# Redesigning an antibody Fv against a BON domain-containing protein

The target is a BON domain-containing protein from Micromonospora.

Target sequence: MVLPWPFPDDDARPSEPSPTPPGNDDRRIAAEVTQRLNGNRLTRRQRIVVEVQNRVVILGGTVESPDVRLTAGELAWGVHGVADVCNTLRLTNRQRPRR

Starting heavy chain (HC) and light chain (LC), each numbered sequentially: VH: QVQLVQSGAEVKKPGSSVKVSCKASGGTISLYSVSWVRQAPGQGLEWMGWIKAGNGETNYAQKFQGRVIITADESSNTAYMELNSLKSEDTAVYYCAKHGPLLDSSGIYTFGLQMGIWGQGTMVTVSS VL: DIVLTQTPLSLPVSLGDQASISCRSSQSLLHSNGNNYLHWYLQKPGQSPKLLIYKASNRASGVPDRFSGSGSGTDFTLKISRVEAEDLGVYFCSQTLLTPPITFGAGTKLELK

Structure prediction before any mutation:
Amino acid sequence: MVLPWPFPDDDARPSEPSPTPPGNDDRRIAAEVTQRLNGNRLTRRQRIVVEVQNRVVILGGTVESPDVRLTAGELAWGVHGVADVCNTLRLTNRQRPRR
Amino acid sequence: QVQLVQSGAEVKKPGSSVKVSCKASGGTISLYSVSWVRQAPGQGLEWMGWIKAGNGETNYAQKFQGRVIITADESSNTAYMELNSLKSEDTAVYYCAKHGPLLDSSGIYTFGLQMGIWGQGTMVTVSS
Amino acid sequence: DIVLTQTPLSLPVSLGDQASISCRSSQSLLHSNGNNYLHWYLQKPGQSPKLLIYKASNRASGVPDRFSGSGSGTDFTLKISRVEAEDLGVYFCSQTLLTPPITFGAGTKLELK
């Protein structure tokens, strides 16, 4: 009768999780920010470009009003894993409305 | 104008737990990210972890992983830090601190993890 | 973890002196967005820390213009053009680029000669 050897080697231990590249979190963040911007009435019709680098969201493009710019920044900040929002959105270049 | 008001000083025995509260006033906790930072007597600052209260995201320093639990209650505008299995080395002042955003005079938020508003601190003494 | 090394650890001054405090990071704190994620805090005796400078060079609200931050990458400097009594205390640098953890320097005590 052959008994199994007891080994100090640990082939039966649970696998250590592999580190995921930081880029996976950045892609998820970009997708979620984009989804939130598309779902909000103030931001969904604006030309907002979303870039994410090392958990920093960069918002680019132009928007119609300061309220839209503010809302876009807040929506991005609320996404899980976001460390900063660099809100570079500019206001539409037009004359001040009369009334 | 956000203010952070912490719970009062505590004296604890080794092996017990402490739960420190941090109540925010002048805003909603859902826009805040809150860190907990401690300072042993005569020592520097040591970051323990943060919570982003609006989405429940937590991150902990490796040293405290498994001993610290950071939570928030949006209805009461209060964050909590619970530290378990206390040792004498845990004697410190515990601060809560709010990260961005900061609203400038143009109505534009400046975001980030810099800690712009701090609570008054809570002394926790662990002694037999 | 990013290690921050402050020099000097103690800085004796006379009121009205210029003061300069260095913070060196074990890794670059410069993000591709152009920001350096290095911040400065002052802790006055018996008080909580208070944010002075964020993202290397931006003064927090209510911070006098005698405080200035400079530097990029791994080397950063906080300067006080004319030290006042209210400036005494311990200055900490901190980084938020690679977290967790957020890390601090050991502190620089600004004190009277």

All structures and outcomes here are computed predictions, with no experimental check.

## HC F111I

Introducing HC F111I into the binder lowers its predicted affinity. In CDR-H3, HC F111 lies against the target's helix at G73 and W77 and its strand at V85. With isoleucine, the complex cannot be modelled reliably, suggesting that this surface needs a broad, flat ring.

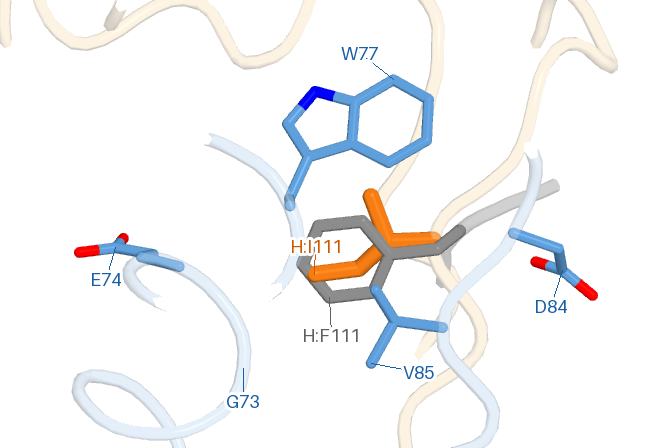
HC F111I near target G73, W77 and V85, with the old side chain gray, the new one orange and target residues blue. Here and below, any dashes link polar atoms that lie close in one sampled model; the discussion ignores those that don't recur across predictions.

## HC L113I

HC L113I is predicted to weaken binding. This CDR-H3 leucine rests on target A83, and isoleucine keeps that contact while also reaching D84. The contacts don't explain the loss, though branching closer to the backbone may suit the loop poorly.

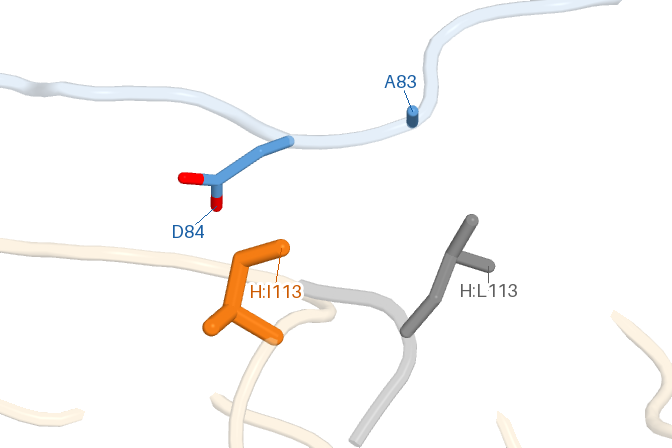
HC L113I beside target A83 and D84.

## HC G116P and LC N33S

Together, HC G116P and LC N33S are expected to strengthen the complex. HC 116 in CDR-H3 has no lasting target contact before or after, and LC 33 in CDR-L1 only grazes the target.

Elsewhere, HC I108 meets target T88, HC Y109 forms a backbone hydrogen bond with N87, and HC T110 bonds to D84, while HC L113 leaves A83. Proline may steady CDR-H3, but neither replacement is tested alone. Both enter the parent sequence.

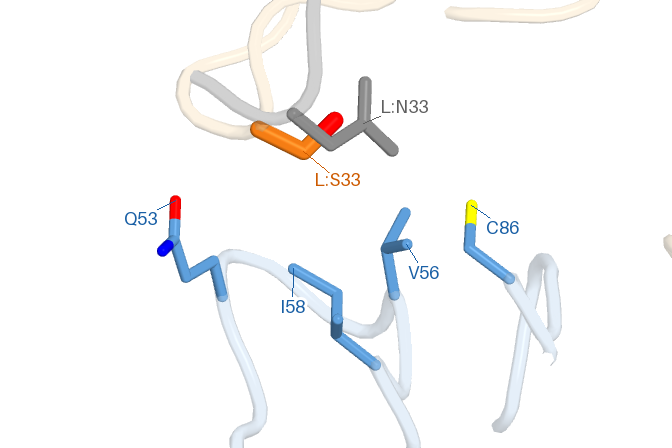
LC N33S near target Q53, V56, I58 and C86.

## LC S32T and LC Y37H

Introducing LC S32T and LC Y37H sharply lowers predicted affinity. In CDR-L1, LC S32 hydrogen bonds to target Q53 and N54, whereas threonine holds only Q53. Histidine at LC 37 preserves tyrosine's hydrogen bond and packing with target D84.

However, LC H31 loses target N54 and HC T110 loses its bond to D84. Threonine's extra methyl may disturb the close fit around N54, though either replacement could be responsible.

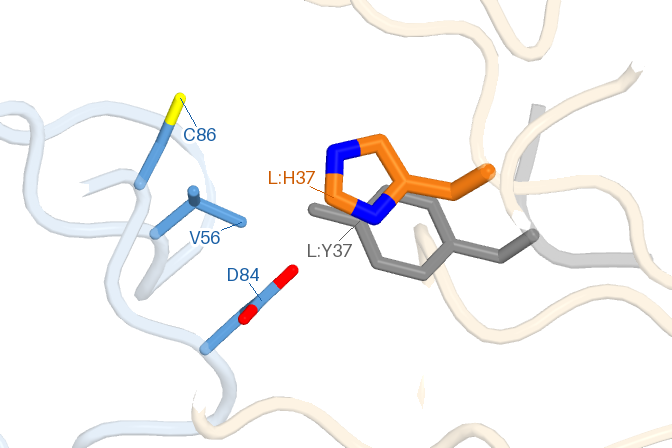
LC Y37H near target V56, D84 and C86.

## HC E57Y and LC H31Y

HC E57Y with LC H31Y greatly weakens predicted binding. HC E57 in CDR-H2 leans on target H80 and hydrogen bonds to the G81 backbone. LC H31 in CDR-L1 bonds to the backbone of target Q53 and N54 and nestles against V56. The variant has no dependable modelled placement, perhaps because tyrosine is too bulky for one or both sites.

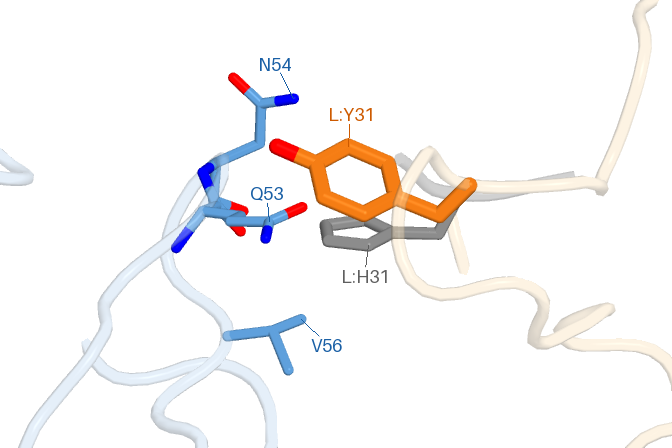
LC H31Y laid onto the parent's pose, near target Q53, N54 and V56.

## LC K55W

LC K55W is expected to weaken the complex. The CDR-L2 lysine forms a salt bridge with target D84, which tryptophan merely brushes. A new backbone hydrogen bond from HC G112 to D84 apparently cannot make up for the missing positive charge.

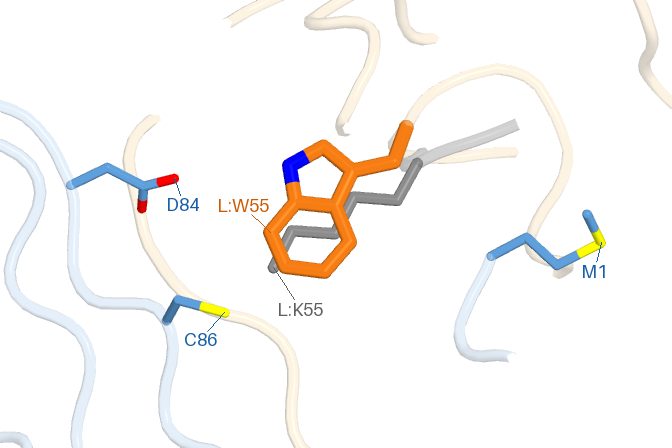
LC K55W with target M1, D84 and C86.

## LC P100Y

Introducing LC P100Y raises predicted affinity. The CDR-L3 proline has no persistent target contact, and tyrosine only skims target R55. Nearby LC L98, however, now settles against target N54 and R55 and bonds to R55 through its backbone. Replacing the rigid proline may let the loop approach more closely. LC P100Y joins the parent sequence.

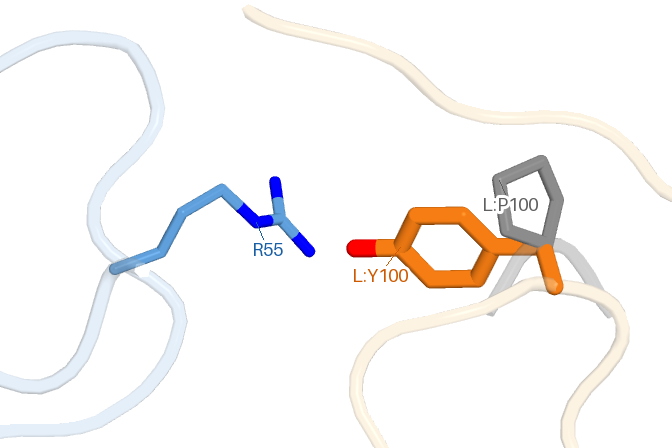
LC P100Y beside target R55.

## HC S33R and LC L98F

HC S33R plus LC L98F is predicted to weaken binding substantially. Arginine at HC 33 in CDR-H1 retains serine's contact with target W77 and adds a hydrogen bond to the V82 backbone. Phenylalanine at LC 98 still meets target R55 and A83, but loses N54 and the backbone bond to R55. The binder also shifts, suggesting that at least one larger side chain does not fit the earlier arrangement.

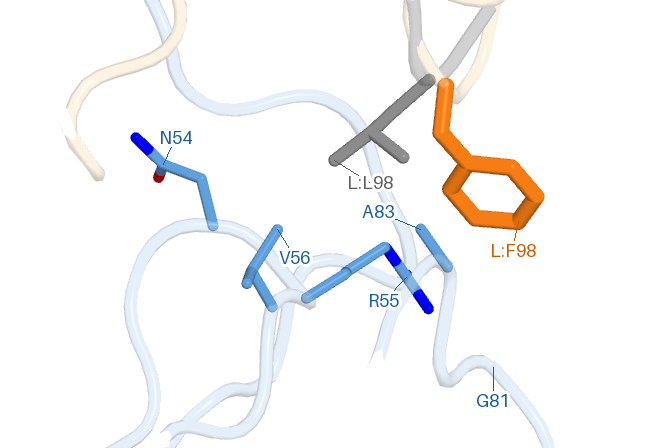
LC L98F among target N54, R55, V56, G81 and A83.

## HC Y32E and LC H31N

HC Y32E and LC H31N are expected to leave a much weaker complex. HC Y32 in CDR-H1 makes no regular target contact, but glutamate puts a negative charge near target E74. Asparagine at LC 31 gives up histidine's bonds to target Q53 and N54 and only grazes V56. Repulsion and lost hydrogen bonds plausibly both contribute.

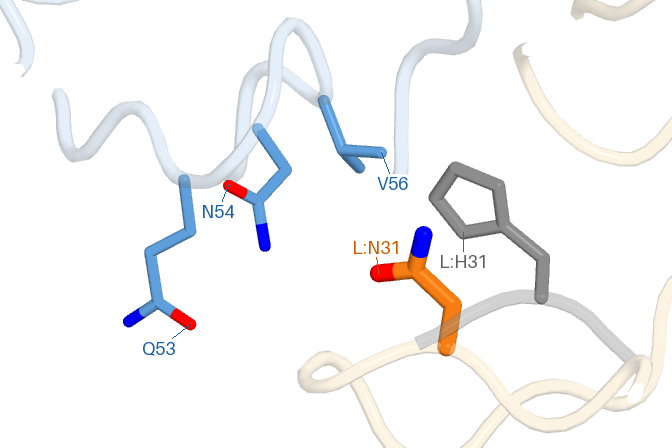
LC H31N near target Q53, N54 and V56.

## HC Y109F and LC Y37H

Introducing HC Y109F and LC Y37H markedly reduces predicted affinity. HC Y109 in CDR-H3 rests on target L70 and pairs with the N87 backbone, and phenylalanine keeps neither interaction. Histidine at LC 37 stays against target D84, this time without a hydrogen bond. Each replacement removes a hydroxyl, but their costs cannot be separated.

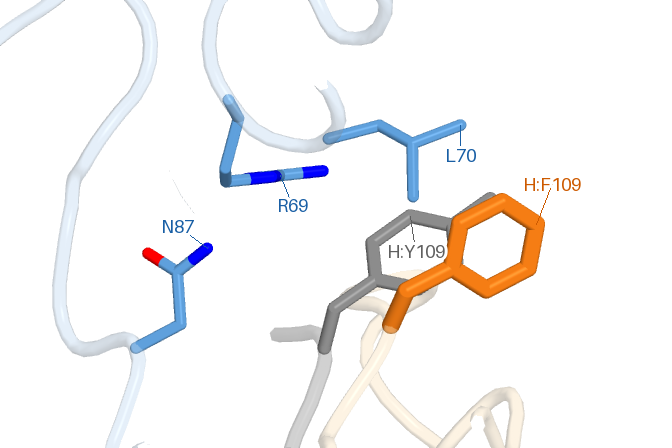
HC Y109F near target R69, L70 and N87.

## HC E57Y and LC H31W

HC E57Y with LC H31W greatly weakens modelled binding. Glutamate's contacts with target H80 and G81 and histidine's with Q53, N54 and V56 give way to a complex with no reliable arrangement. Crowding is plausible, but the earlier LC H31Y variant also carries HC E57Y, so the large LC ring may not be the cause.

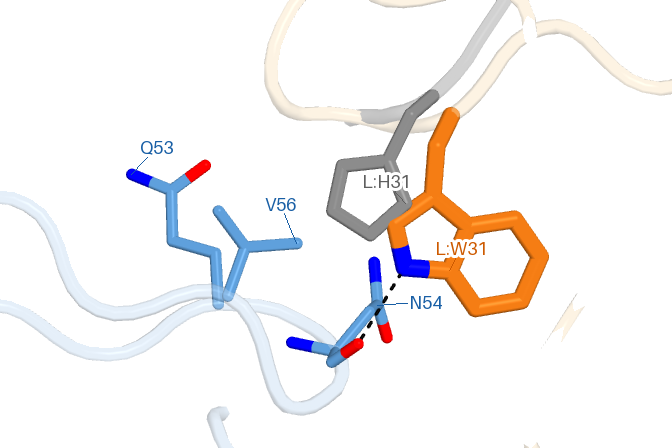
LC H31W with target Q53, N54 and V56.

## LC S33N and LC Y37F

LC S33N and LC Y37F are expected to weaken the complex considerably. The restored asparagine at LC 33, like serine, touches the target only lightly. Phenylalanine at LC 37 contacts target V56 and D84 but lacks the hydroxyl that bonds to D84, and LC L98 loses its bond to R55. Covering a carboxylate without supplying a donor is a likely cost.

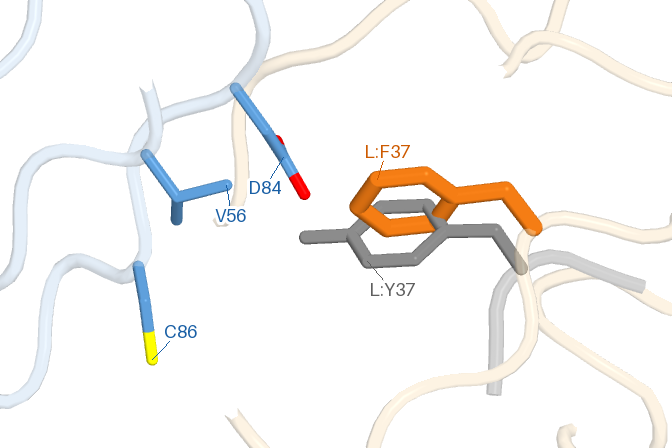
LC Y37F near target V56, D84 and C86.

## HC L113M and LC Y37L

Introducing HC L113M and LC Y37L lowers predicted affinity steeply. HC L113 sits against target W77 in the current parent, while methionine only skims W77 and A83. Leucine at LC 37 cannot hydrogen bond to target D84 and hardly reaches it. LC L98 also slips off target N54 and R55, so the loosening seems to spread beyond the replaced residues.

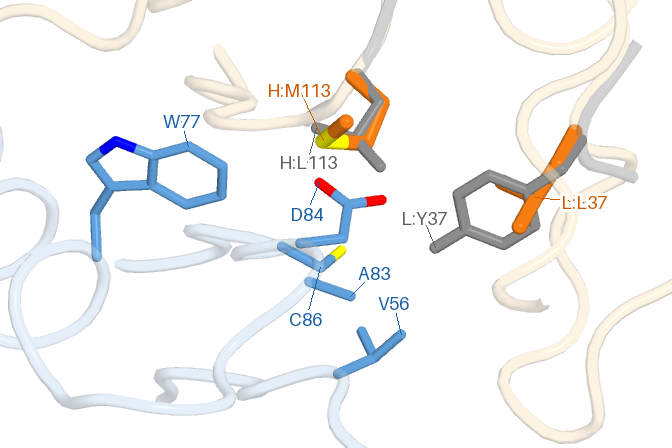
LC Y37L and HC L113M with target V56, W77, A83, D84 and C86.

## HC G107W and HC T110Y

HC G107W with HC T110Y weakens predicted binding. In CDR-H3, HC G107 makes a backbone hydrogen bond to target R69, which tryptophan trades for glancing contacts with R69, N87 and L89. HC 110 goes from brushing target D84 and V85 to resting on C86. HC S33 also loses target W77, and LC L98 its bond to R55, so the added packing apparently falls short.

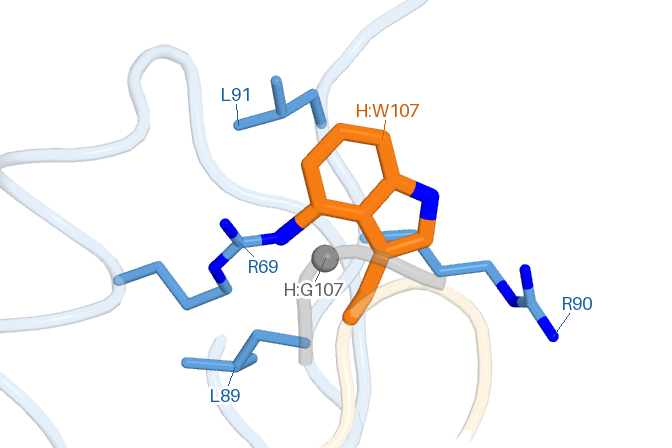
HC G107W near target R69, L89, R90 and L91.

## HC F111Q and LC H31F

HC F111Q and LC H31F are expected to destabilize the complex greatly. Glutamine at HC 111 keeps target W77, V85 and the backbone pairing with V85, but loses G73 and E74 on the helix. Phenylalanine at LC 31 stays against target N54 and V56 but cannot supply histidine's hydrogen bonds. The binder shifts and LC L98 leaves target N54 and R55, consistent with two anchors loosening together.

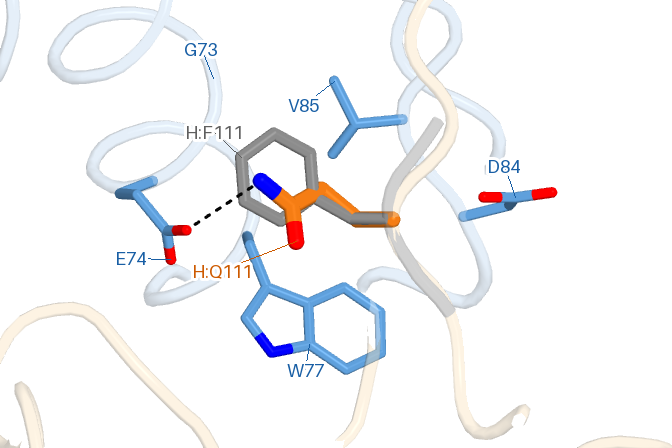
HC F111Q near target G73, E74, W77 and V85, with the old binder laid onto the new pose.

## HC N55G and HC E57Q

Introducing HC N55G and HC E57Q causes a large drop in predicted affinity. In CDR-H2, glycine removes the hydrogen bond from HC N55 to the target's G78 backbone. Glutamine at HC 57 stays against target H80 and bonds to it, but releases the G81 backbone. The bond to H80 seems a poor substitute for holding the backbone where the helix ends.

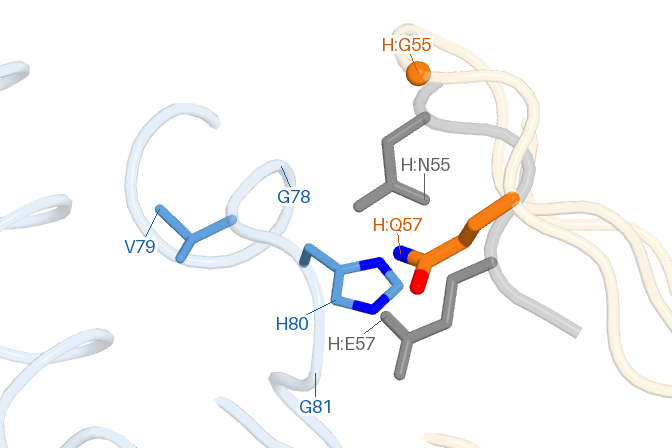
HC E57Q and HC N55G along target G78, V79, H80 and G81.

## HC L113F and LC L98Q

HC L113F with LC L98Q improves predicted binding. Phenylalanine at HC 113 spans target W77 and A83, where leucine meets only W77. Glutamine at LC 98 gives up leucine's contacts with target N54, R55 and A83, and HC K52 loses a bond to the V79 backbone. Better coverage by the ring may outweigh these losses, although neither replacement is isolated. Both are kept.

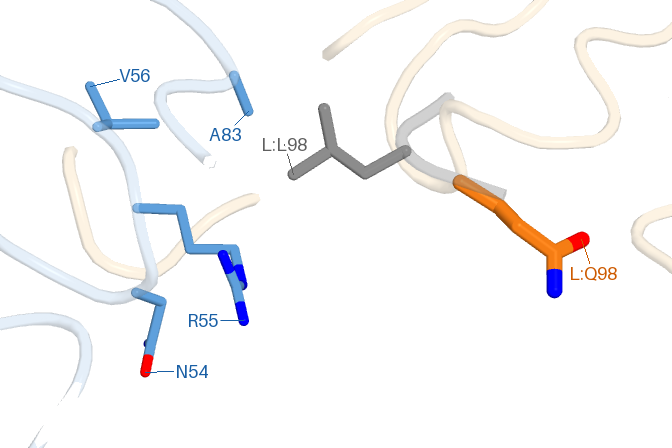
LC L98Q near target N54, R55, V56 and A83.

## What this target wants from a binder

The best design carries HC L113F and G116P with LC N33S, L98Q and P100Y. It has a confidently modelled interface and is predicted to bind far better than the start.

Final sequence: VH: QVQLVQSGAEVKKPGSSVKVSCKASGGTISLYSVSWVRQAPGQGLEWMGWIKAGNGETNYAQKFQGRVIITADESSNTAYMELNSLKSEDTAVYYCAKHGPLLDSSGIYTFGFQMPIWGQGTMVTVSS VL: DIVLTQTPLSLPVSLGDQASISCRSSQSLLHSSGNNYLHWYLQKPGQSPKLLIYKASNRASGVPDRFSGSGSGTDFTLKISRVEAEDLGVYFCSQTLQTYPITFGAGTKLELK

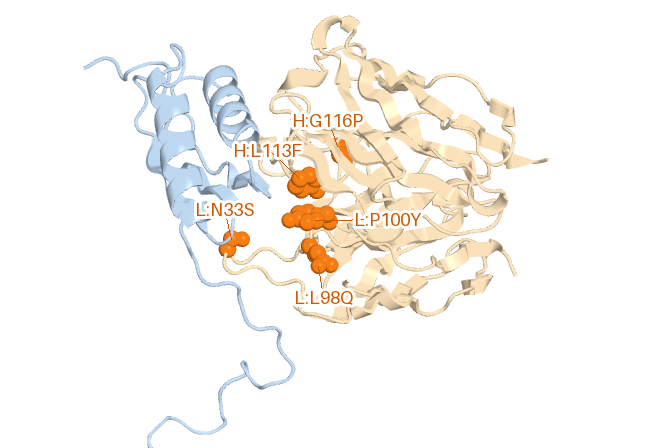
The final complex, with the target pale blue, the binder pale orange and side chains that differ from the start as orange spheres.

The predictions favor aromatic rings at HC 111 and HC 113 over the target surface formed by G73, W77, A83 and V85. They also favor keeping HC Y109 against target L70 and a glycine at HC 107, whose backbone bonds to R69.

Around this core, the modelled interface relies on polar partners. Target D84 takes a positive charge from LC K55 and a hydroxyl from LC Y37. Target Q53 and N54 pair with LC H31 and the small LC S32. HC K52, N55 and E57 hold the target backbone at W77, G78, G81 and V82. Tyrosine is favored over proline at LC 100, despite little direct contact.

The predictions disfavor isoleucine at HC 111 or HC 113 and tryptophan in place of LC K55. Paired replacements also argue, less conclusively, against changing LC H31 or Y37, adding negative charge near target E74, or trading hydrogen bonds for bulk.